# Tuning a minibinder against a bacterial DUF2199 protein

The target, a bacterial DUF2199 domain-containing protein: MAFSFRCSCCNEIHEGIPTFGFDAPAIAEWIPENERHKRVDLGSDDCVIDQERFLVRGCIEIPVQGEEQPFIWGAWVDLSQKDFDEWVKAFNLEEREHFGPFAGYLGSRLPGYPDTFNHHVVMHLRNKGTRPFIEVSPSENPLHIEQCGGISHDRLAEIYEIAMHGPRGSDA

The starting design, a 79-residue minibinder: TDVRVYAFYDDDGELEVYVRVSDDDGNPKLVEVIVEKDGDILIVTAIVEIDGELRTYQFTLELDEKNNRYRLIDRELIQ

Predicted starting complex, target first:
Amino acid sequence: MAFSFRCSCCNEIHEGIPTFGFDAPAIAEWIPENERHKRVDLGSDDCVIDQERFLVRGCIEIPVQGEEQPFIWGAWVDLSQKDFDEWVKAFNLEEREHFGPFAGYLGSRLPGYPDTFNHHVVMHLRNKGTRPFIEVSPSENPLHIEQCGGISHDRLAEIYEIAMHGPRGSDA
Amino acid sequence: TDVRVYAFYDDDGELEVYVRVSDDDGNPKLVEVIVEKDGDILIVTAIVEIDGELRTYQFTLELDEKNNRYRLIDRELIQ
Repeated sequence: MAFSFRCSCCNEIHEGIPTFGFDAPAIAEWIPENERHKRVDLGSDDCVIDQERFLVRGCIEIPVQGEEQPFIWGAWVDLSQKDFDEWVKAFNLEEREHFGPFAGYLGSRLPGYPDTFNHHVVMHLRNKGTRPFIEVSPSENPLHIEQCGGISHDRLAEIYEIAMHGPRGSDA
Repeated sequence: TDVRVYAFYDDDGELEVYVRVSDDDGNPKLVEVIVEKDGDILIVTAIVEIDGELRTYQFTLELDEKNNRYRLIDRELIQ
């Protein structure tokens, strides 16, 4: 076990490089709960909303300095219907890396970053058994910079605390 | 267990039906898919095996002519 830190919020030691995931895209959570059964068709790997929004779950992988395993966000990508249907065609194939890549928009708000909702991304299919890889498109957002260059243990601990406990320094 | 169905017409006008099965805790296997078309209604029956146990799902879909694809209107675990 390589990554470990004492959380300043709860004073507990957290160990291991985390994977944080979103059970649903952000826009699904904006739909009133009593309407979701008819408007949101949510599965573990995709979501269709109002027959108009087509989202696929993938991974944003961020290298961690000194570690072999990356930090991973399980996040949602908003795709065109045409590209979503291509992903559907590819789902059961053993080798599917030749589909796409698919341009889309990030459908998740990642704690520890400036607003990531609707950030441009490119989704790359990976062979069966591995969720798609989400490439964060070039921008000044730290998410892109960090995906490219990796993050320190201190930065990962900061993100972990925000994701689990909320911003501690948000008094400003 | 996540069992999902998609149906749409390809560029040649052929109806394509795709069933996806996933389950983080098991080894899902799609055993059989039965498709019955009745006008604008599509009934899809999917038999799935998870760790030796069979489950049968039935989906009712309705044609969305504007988008040339079917939309799910009902999903039922029969057994």

The target site had two main parts. A stretch of strand and loop ran from D41 to D46, with Q51, E52 and F54 further along the chain, and a helix presented Q81, F84, D85, W87, V88, K89 and F91, followed by N92. The binder met this surface chiefly with its first two strands. All structures and effects described here came from calculation, with nothing measured at the bench.

Each round was compared with the template, meaning the best design up to that point.

## Round 1

Two substitutions came together: D to R at position 2 and E to F at position 16. Binder D2 had hydrogen-bonded to target S44, including its backbone, while E16 only grazed target K89.

The pair was predicted to impair binding and was dropped. F16 gained contact with target V88 and K89, but R2 traded the S44 bonds for one to the target's L42 backbone, and binder R4 lost its bond to the backbone of target D41. Those losses may have outweighed the added packing, though the two substitutions could not be separated.

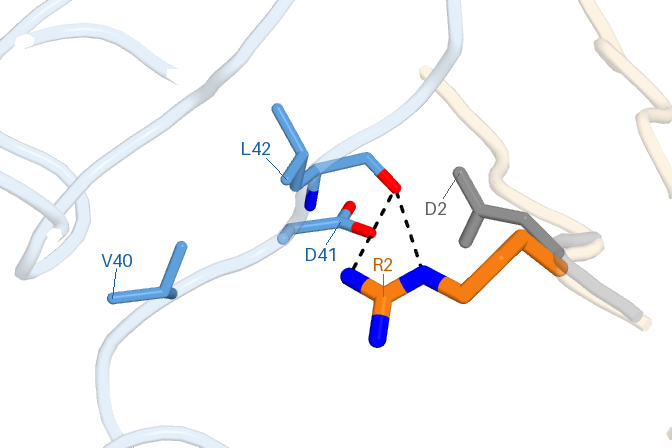
D to R at position 2 near target V40, D41 and L42, with the old binder overlaid on the new pose (old side chain gray, new orange, target blue). Here and below, any dashes link polar atoms that lie close in one sampled model; only those that persist from model to model count as bonds in the text.

## Round 2

F to Y at position 8 was paired with V to K at position 33. Binder F8 had rested against target D85 and K89; V33 had no lasting target contact.

The prediction was that both together would be tolerated, with no gain, so the template stayed. Y8 kept only the D85 contact, and K33 remained off the interface. New contacts from binder Y6 to target D46 and binder N67 to target Q51 may have offset the loss.

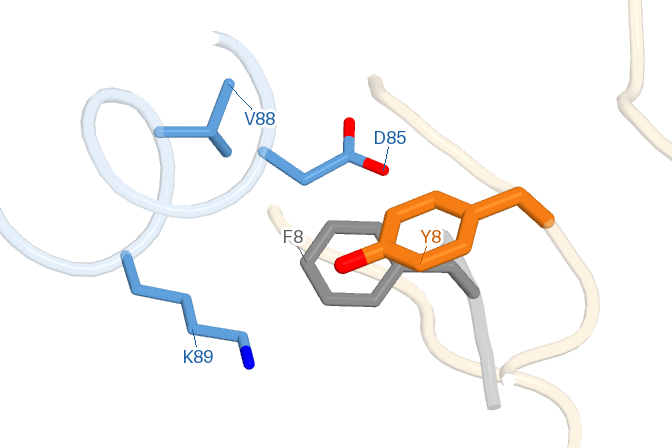
F to Y at position 8, with target D85, V88 and K89.

## Round 3

The substitution was R to F at position 69, where the arginine lay against target Q81 and formed a salt bridge with D85.

This was predicted to be severely damaging and was discarded. The binder could no longer be placed reliably. A phenyl ring cannot pair with a carboxylate, so losing the salt bridge was a likely cause.

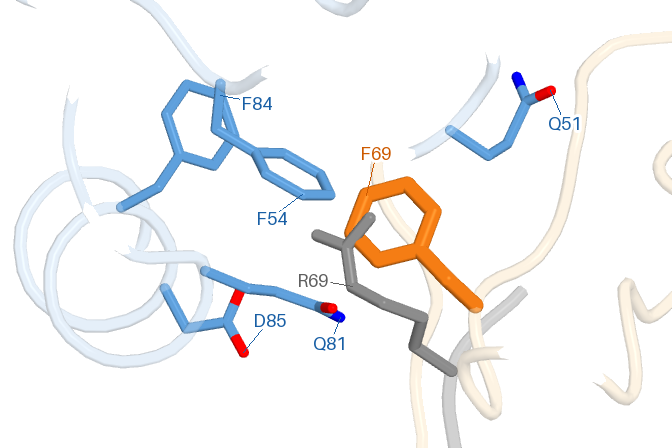
R to F at position 69, with target Q51, F54, Q81, F84 and D85.

## Round 4

This round combined E to K at position 16, at the fringe of target K89, with R to K at position 69, the partner of target D85.

Binding was predicted to be impaired, and the template was unchanged. Again the model gave no trustworthy placement. Lysine may lack the hydrogen-bonding geometry that arginine offers D85, or K16 may have repelled target K89.

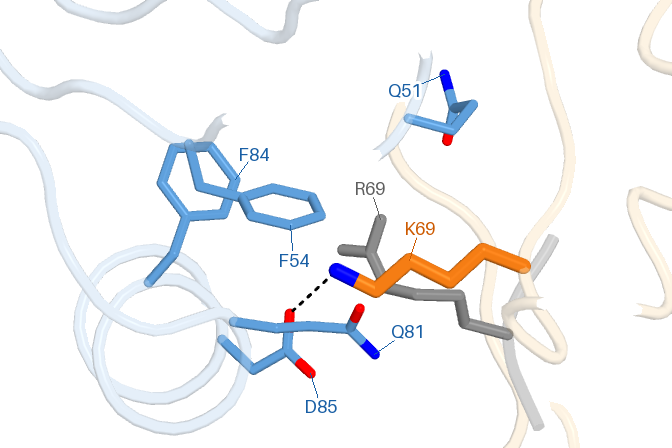
R to K at position 69, with target Q51, F54, Q81, F84 and D85.

## Round 5

Next came D to E at position 2, whose aspartate hydrogen-bonded to target S44.

The substitution was predicted to improve binding greatly and became the template. E2 kept both kinds of bond to S44 and now also lay against target G43 and S44. The extra methylene probably let the carboxylate settle more snugly on this loop, despite the like charge of target D45 nearby.

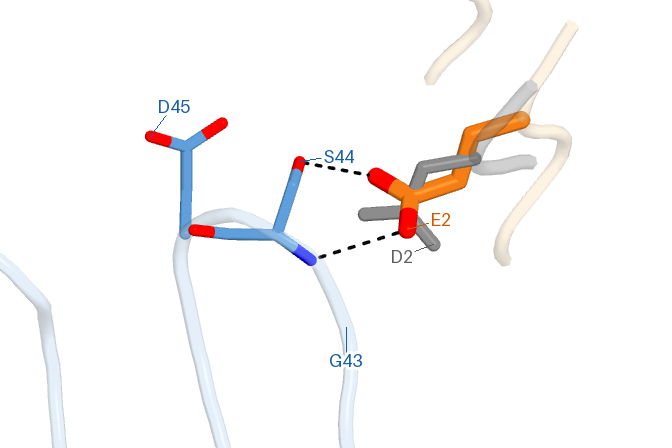
D to E at position 2, with target G43, S44 and D45.

## Round 6

F to Y at position 8 returned, this time with E to K at position 76. In this template, binder F8 touched target D85, V88 and K89, while E76 had no regular partner.

The combination was predicted to be advantageous, and both substitutions were carried forward. Y8 touched only D85, and K76 stayed clear of the target. Elsewhere, binder D64 and N67 reached target Q51 and binder K66 formed a salt bridge with target E52, although N67 lost a backbone bond to target Q81. The gain may have come from these indirect changes, and neither substitution could be credited alone.

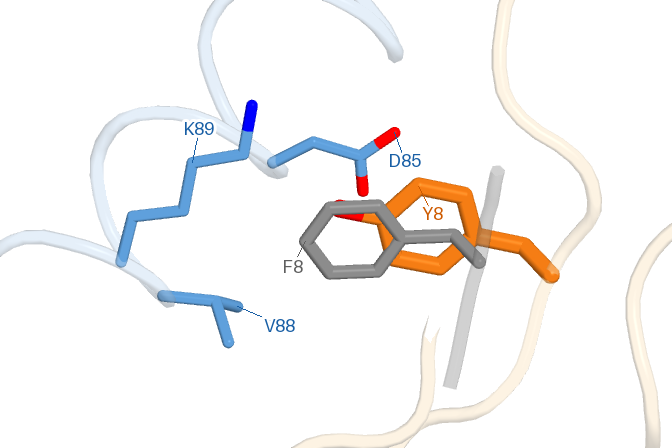
F to Y at position 8, shown beside target D85, V88 and K89.

## Round 7

Y to D at position 8 replaced the ring that lay against target D85.

The change was predicted to be damaging and was not kept. D8 put a negative charge next to D85, and binder Y18 lost contact with target V88. Repulsion and lost ring packing plausibly outweighed a new hydrogen bond from binder R69 to target Q51.

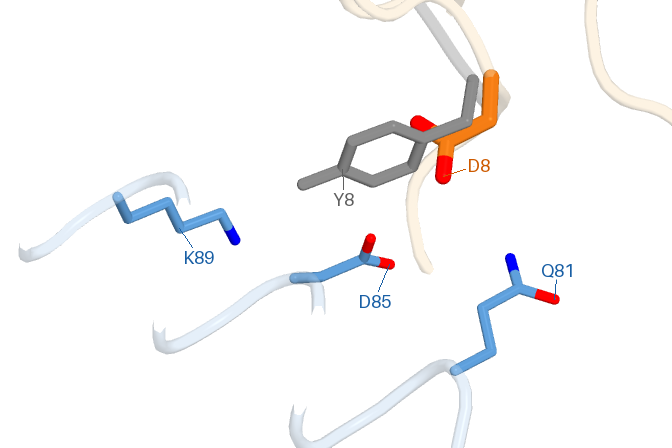
Y to D at position 8, with target Q81, D85 and K89.

## Round 8

R to E at position 20 was made alongside Y to L at position 70. Binder R20 formed salt bridges with target D45 and D46 and leaned on F91; Y70 just brushed target Q51.

Together they were predicted to impair binding severely, leaving the template in place. The binder shifted, E20 scarcely reached F91, and L70 made no persistent contact. An acid facing two aspartates was the likelier culprit, though it was not tested alone.

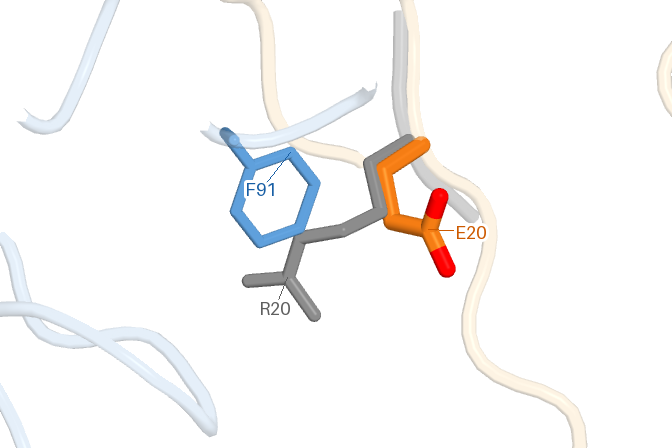
R to E at position 20 near target F91, with the old binder overlaid on the new pose.

## Round 9

The substitution was Y to F at position 18, where the ring sat against target V88 and K89.

It was predicted to be tolerated but brought no advantage, so Y18 stayed. F18 made the same contacts, suggesting that the hydroxyl contributed little.

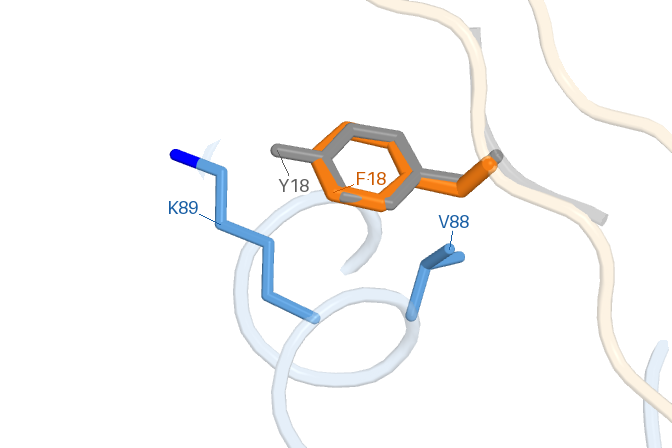
Y to F at position 18, with target V88 and K89.

## Round 10

Y to H at position 6 altered a residue that hydrogen-bonded to target D46 and nestled against D46, F84 and V88.

Histidine was predicted to improve binding and joined the template. It kept the F84 and V88 contacts but lost those with D46. The smaller ring may have fitted more comfortably, although the contacts alone did not explain the gain.

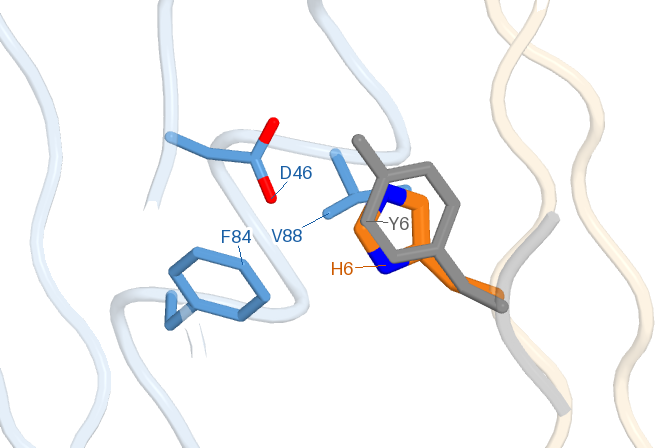
Y to H at position 6, with target D46, F84 and V88.

## Round 11

Here the substitution was S to R at position 22, a loop serine in only marginal contact with target D45 and F91.

The predicted effect was neutral, and the serine was retained. R22 lay against D45 and formed a salt bridge with it, but also approached target R131. Attraction and repulsion may have roughly cancelled.

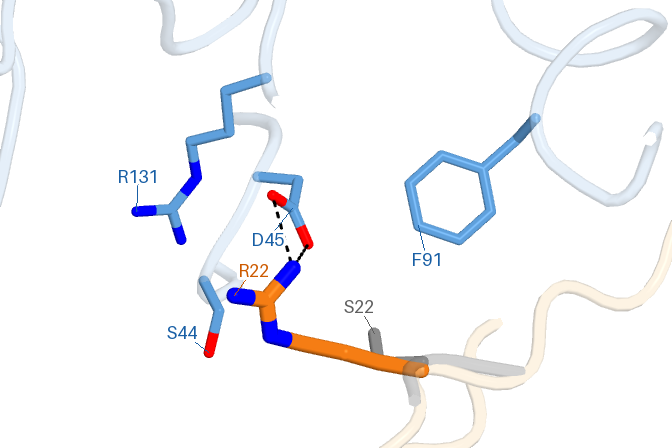
S to R at position 22, with target S44, D45, F91 and R131.

## Round 12

N to H at position 67 changed a loop residue that touched target Q51.

This was predicted to be tolerated, without displacing the template. H67 kept Q51 and added a hydrogen bond to target E52, while binder D23 reached target K128. Such polar contacts may be worth little more than the contacts with water they replace.

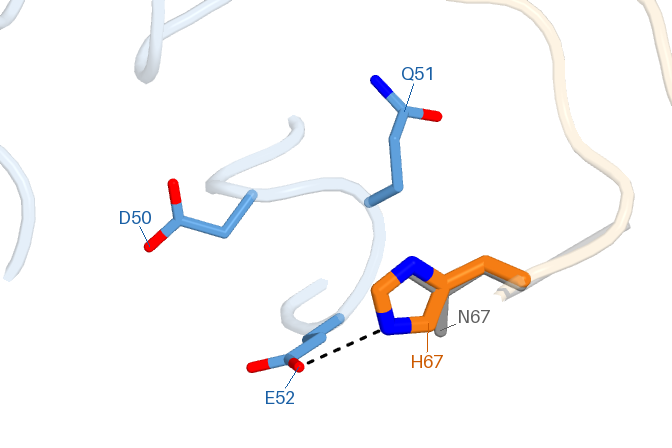
N to H at position 67, with target D50, Q51 and E52.

## Round 13

E to K at position 2 reversed the charge of the residue lying along target G43 and hydrogen-bonded to S44.

A large loss of binding was predicted, and E2 stayed. K2 lost the hydrogen bonds and hardly reached S44. Together with rounds 1 and 5, this suggested that the loop needs a hydrogen-bond acceptor, which neither lysine nor arginine side chains supply, whatever attraction target D45 might offer.

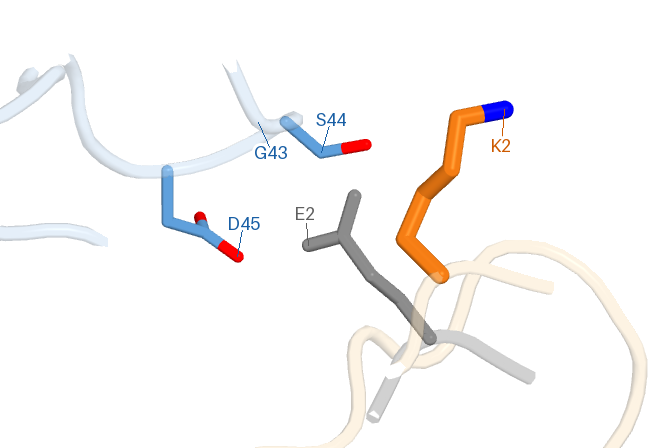
E to K at position 2, with target G43, S44 and D45.

## Round 14

The substitution was P to A at position 28, a loop residue with no consistent target contact.

Predicted binding was essentially unchanged, as was the template. A28 also stayed off the interface, which probably explained the indifference.

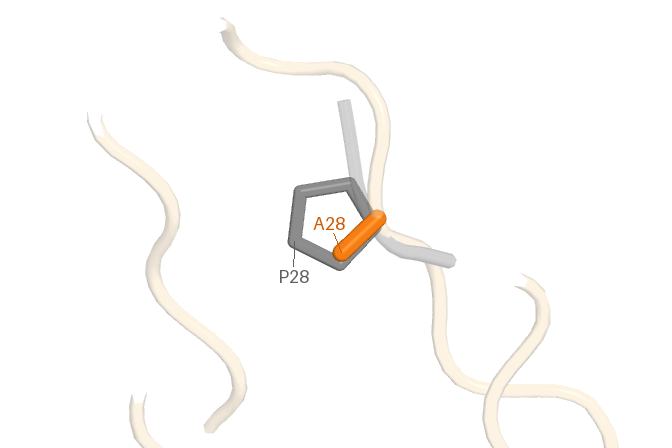
P to A at position 28, with no target residue close enough to draw.

## Round 15

Q to N at position 79 shortened the binder's C-terminal side chain, which had no stable target partner.

It was predicted to be tolerated and was not adopted. N79 likewise found no partner, so the interface presumably had little to gain or lose.

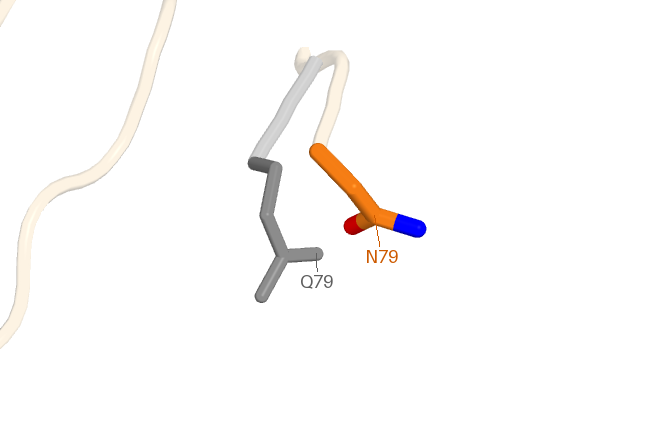
Q to N at position 79, with no target residue near enough to show.

## Round 16

R to L at position 20 was combined with S to R at position 22. Binder R20 now paired with target D46 and lay across W87, V88 and F91, while S22 skimmed D45 and F91.

The pair was predicted to be advantageous and became the template. L20 gave up the salt bridge but sat against W87 and F91. R22 touched target S44 and paired with D45, still near R131. Three hydrogen bonds appeared: binder R4 to the target L42 backbone, binder H6 to target D46, and the binder V21 backbone to target N92.

Since R22 alone had been neutral, the leucine probably made the difference, by itself or in concert with R22. A compact nonpolar side chain may suit the two aromatic rings and let the strand settle closer.

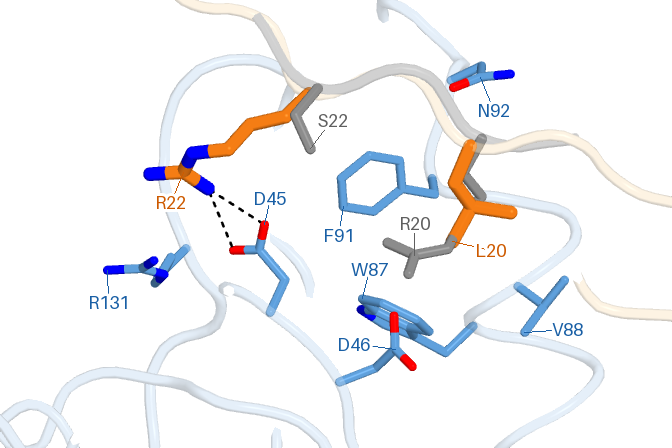
R to L at position 20 and S to R at position 22, with target D45, D46, W87, V88, F91, N92 and R131.

## Round 17

L to Y at position 20 enlarged the side chain resting on target W87 and F91.

Tyrosine was predicted to impair binding, so L20 remained. Y20 kept both contacts and hydrogen-bonded to target D46, but the backbone bond from binder V21 to target N92 disappeared. That bond had also been absent with arginine, so a longer side chain may hold the strand away.

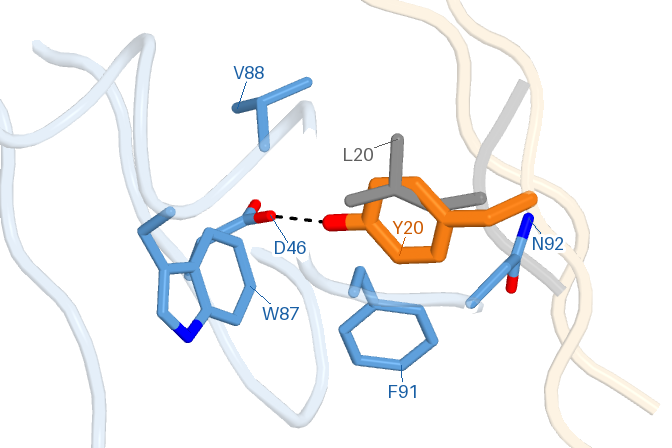
L to Y at position 20, with target D46, W87, V88, F91 and N92.

## The final design

The best design came from round 16 and was predicted to bind far better than the start, with a confidently modelled interface. It carried the new residues E2, H6, Y8, L20, R22 and K76.

Its sequence: TEVRVHAYYDDDGELEVYVLVRDDDGNPKLVEVIVEKDGDILIVTAIVEIDGELRTYQFTLELDEKNNRYRLIDRKLIQ

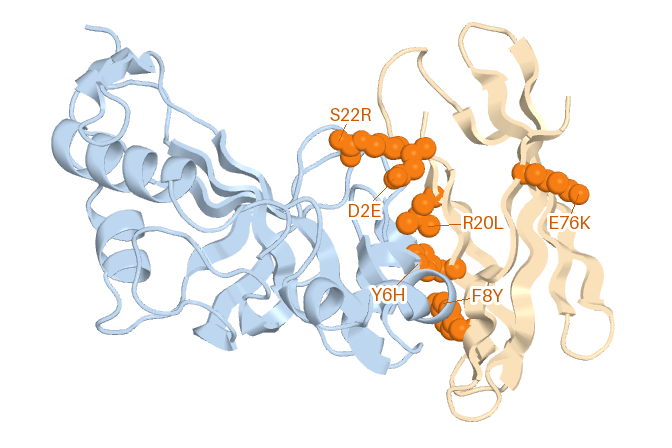
The final complex, with the target pale blue, the binder pale orange and side chains that differ from the start as orange spheres.

## What this target wants

At the target's G43–S44 loop, the predictions favor an acid at binder position 2, with glutamate well ahead of aspartate. Neighbouring target acids were met by arginines: binder R4, never varied, paired with D41 and D46, and binder R22 with D45. Arginine was also preferred at position 69, opposite target D85.

Along the target helix, the predictions favor histidine over tyrosine at binder position 6, against F84 and V88, and an aromatic ring at position 8, beside D85. Tyrosine and phenylalanine served equally at position 18, over V88 and K89. Leucine suited position 20, against W87 and F91, in a design where the backbones of binder V19 and V21 both bonded to target N92.

The predictions argue against a basic residue at position 2, an acid at 8, tyrosine or probably an acid at 20, and replacing R69. Extra polar contacts did not by themselves guarantee a predicted gain, and the single substitutions away from the interface changed little.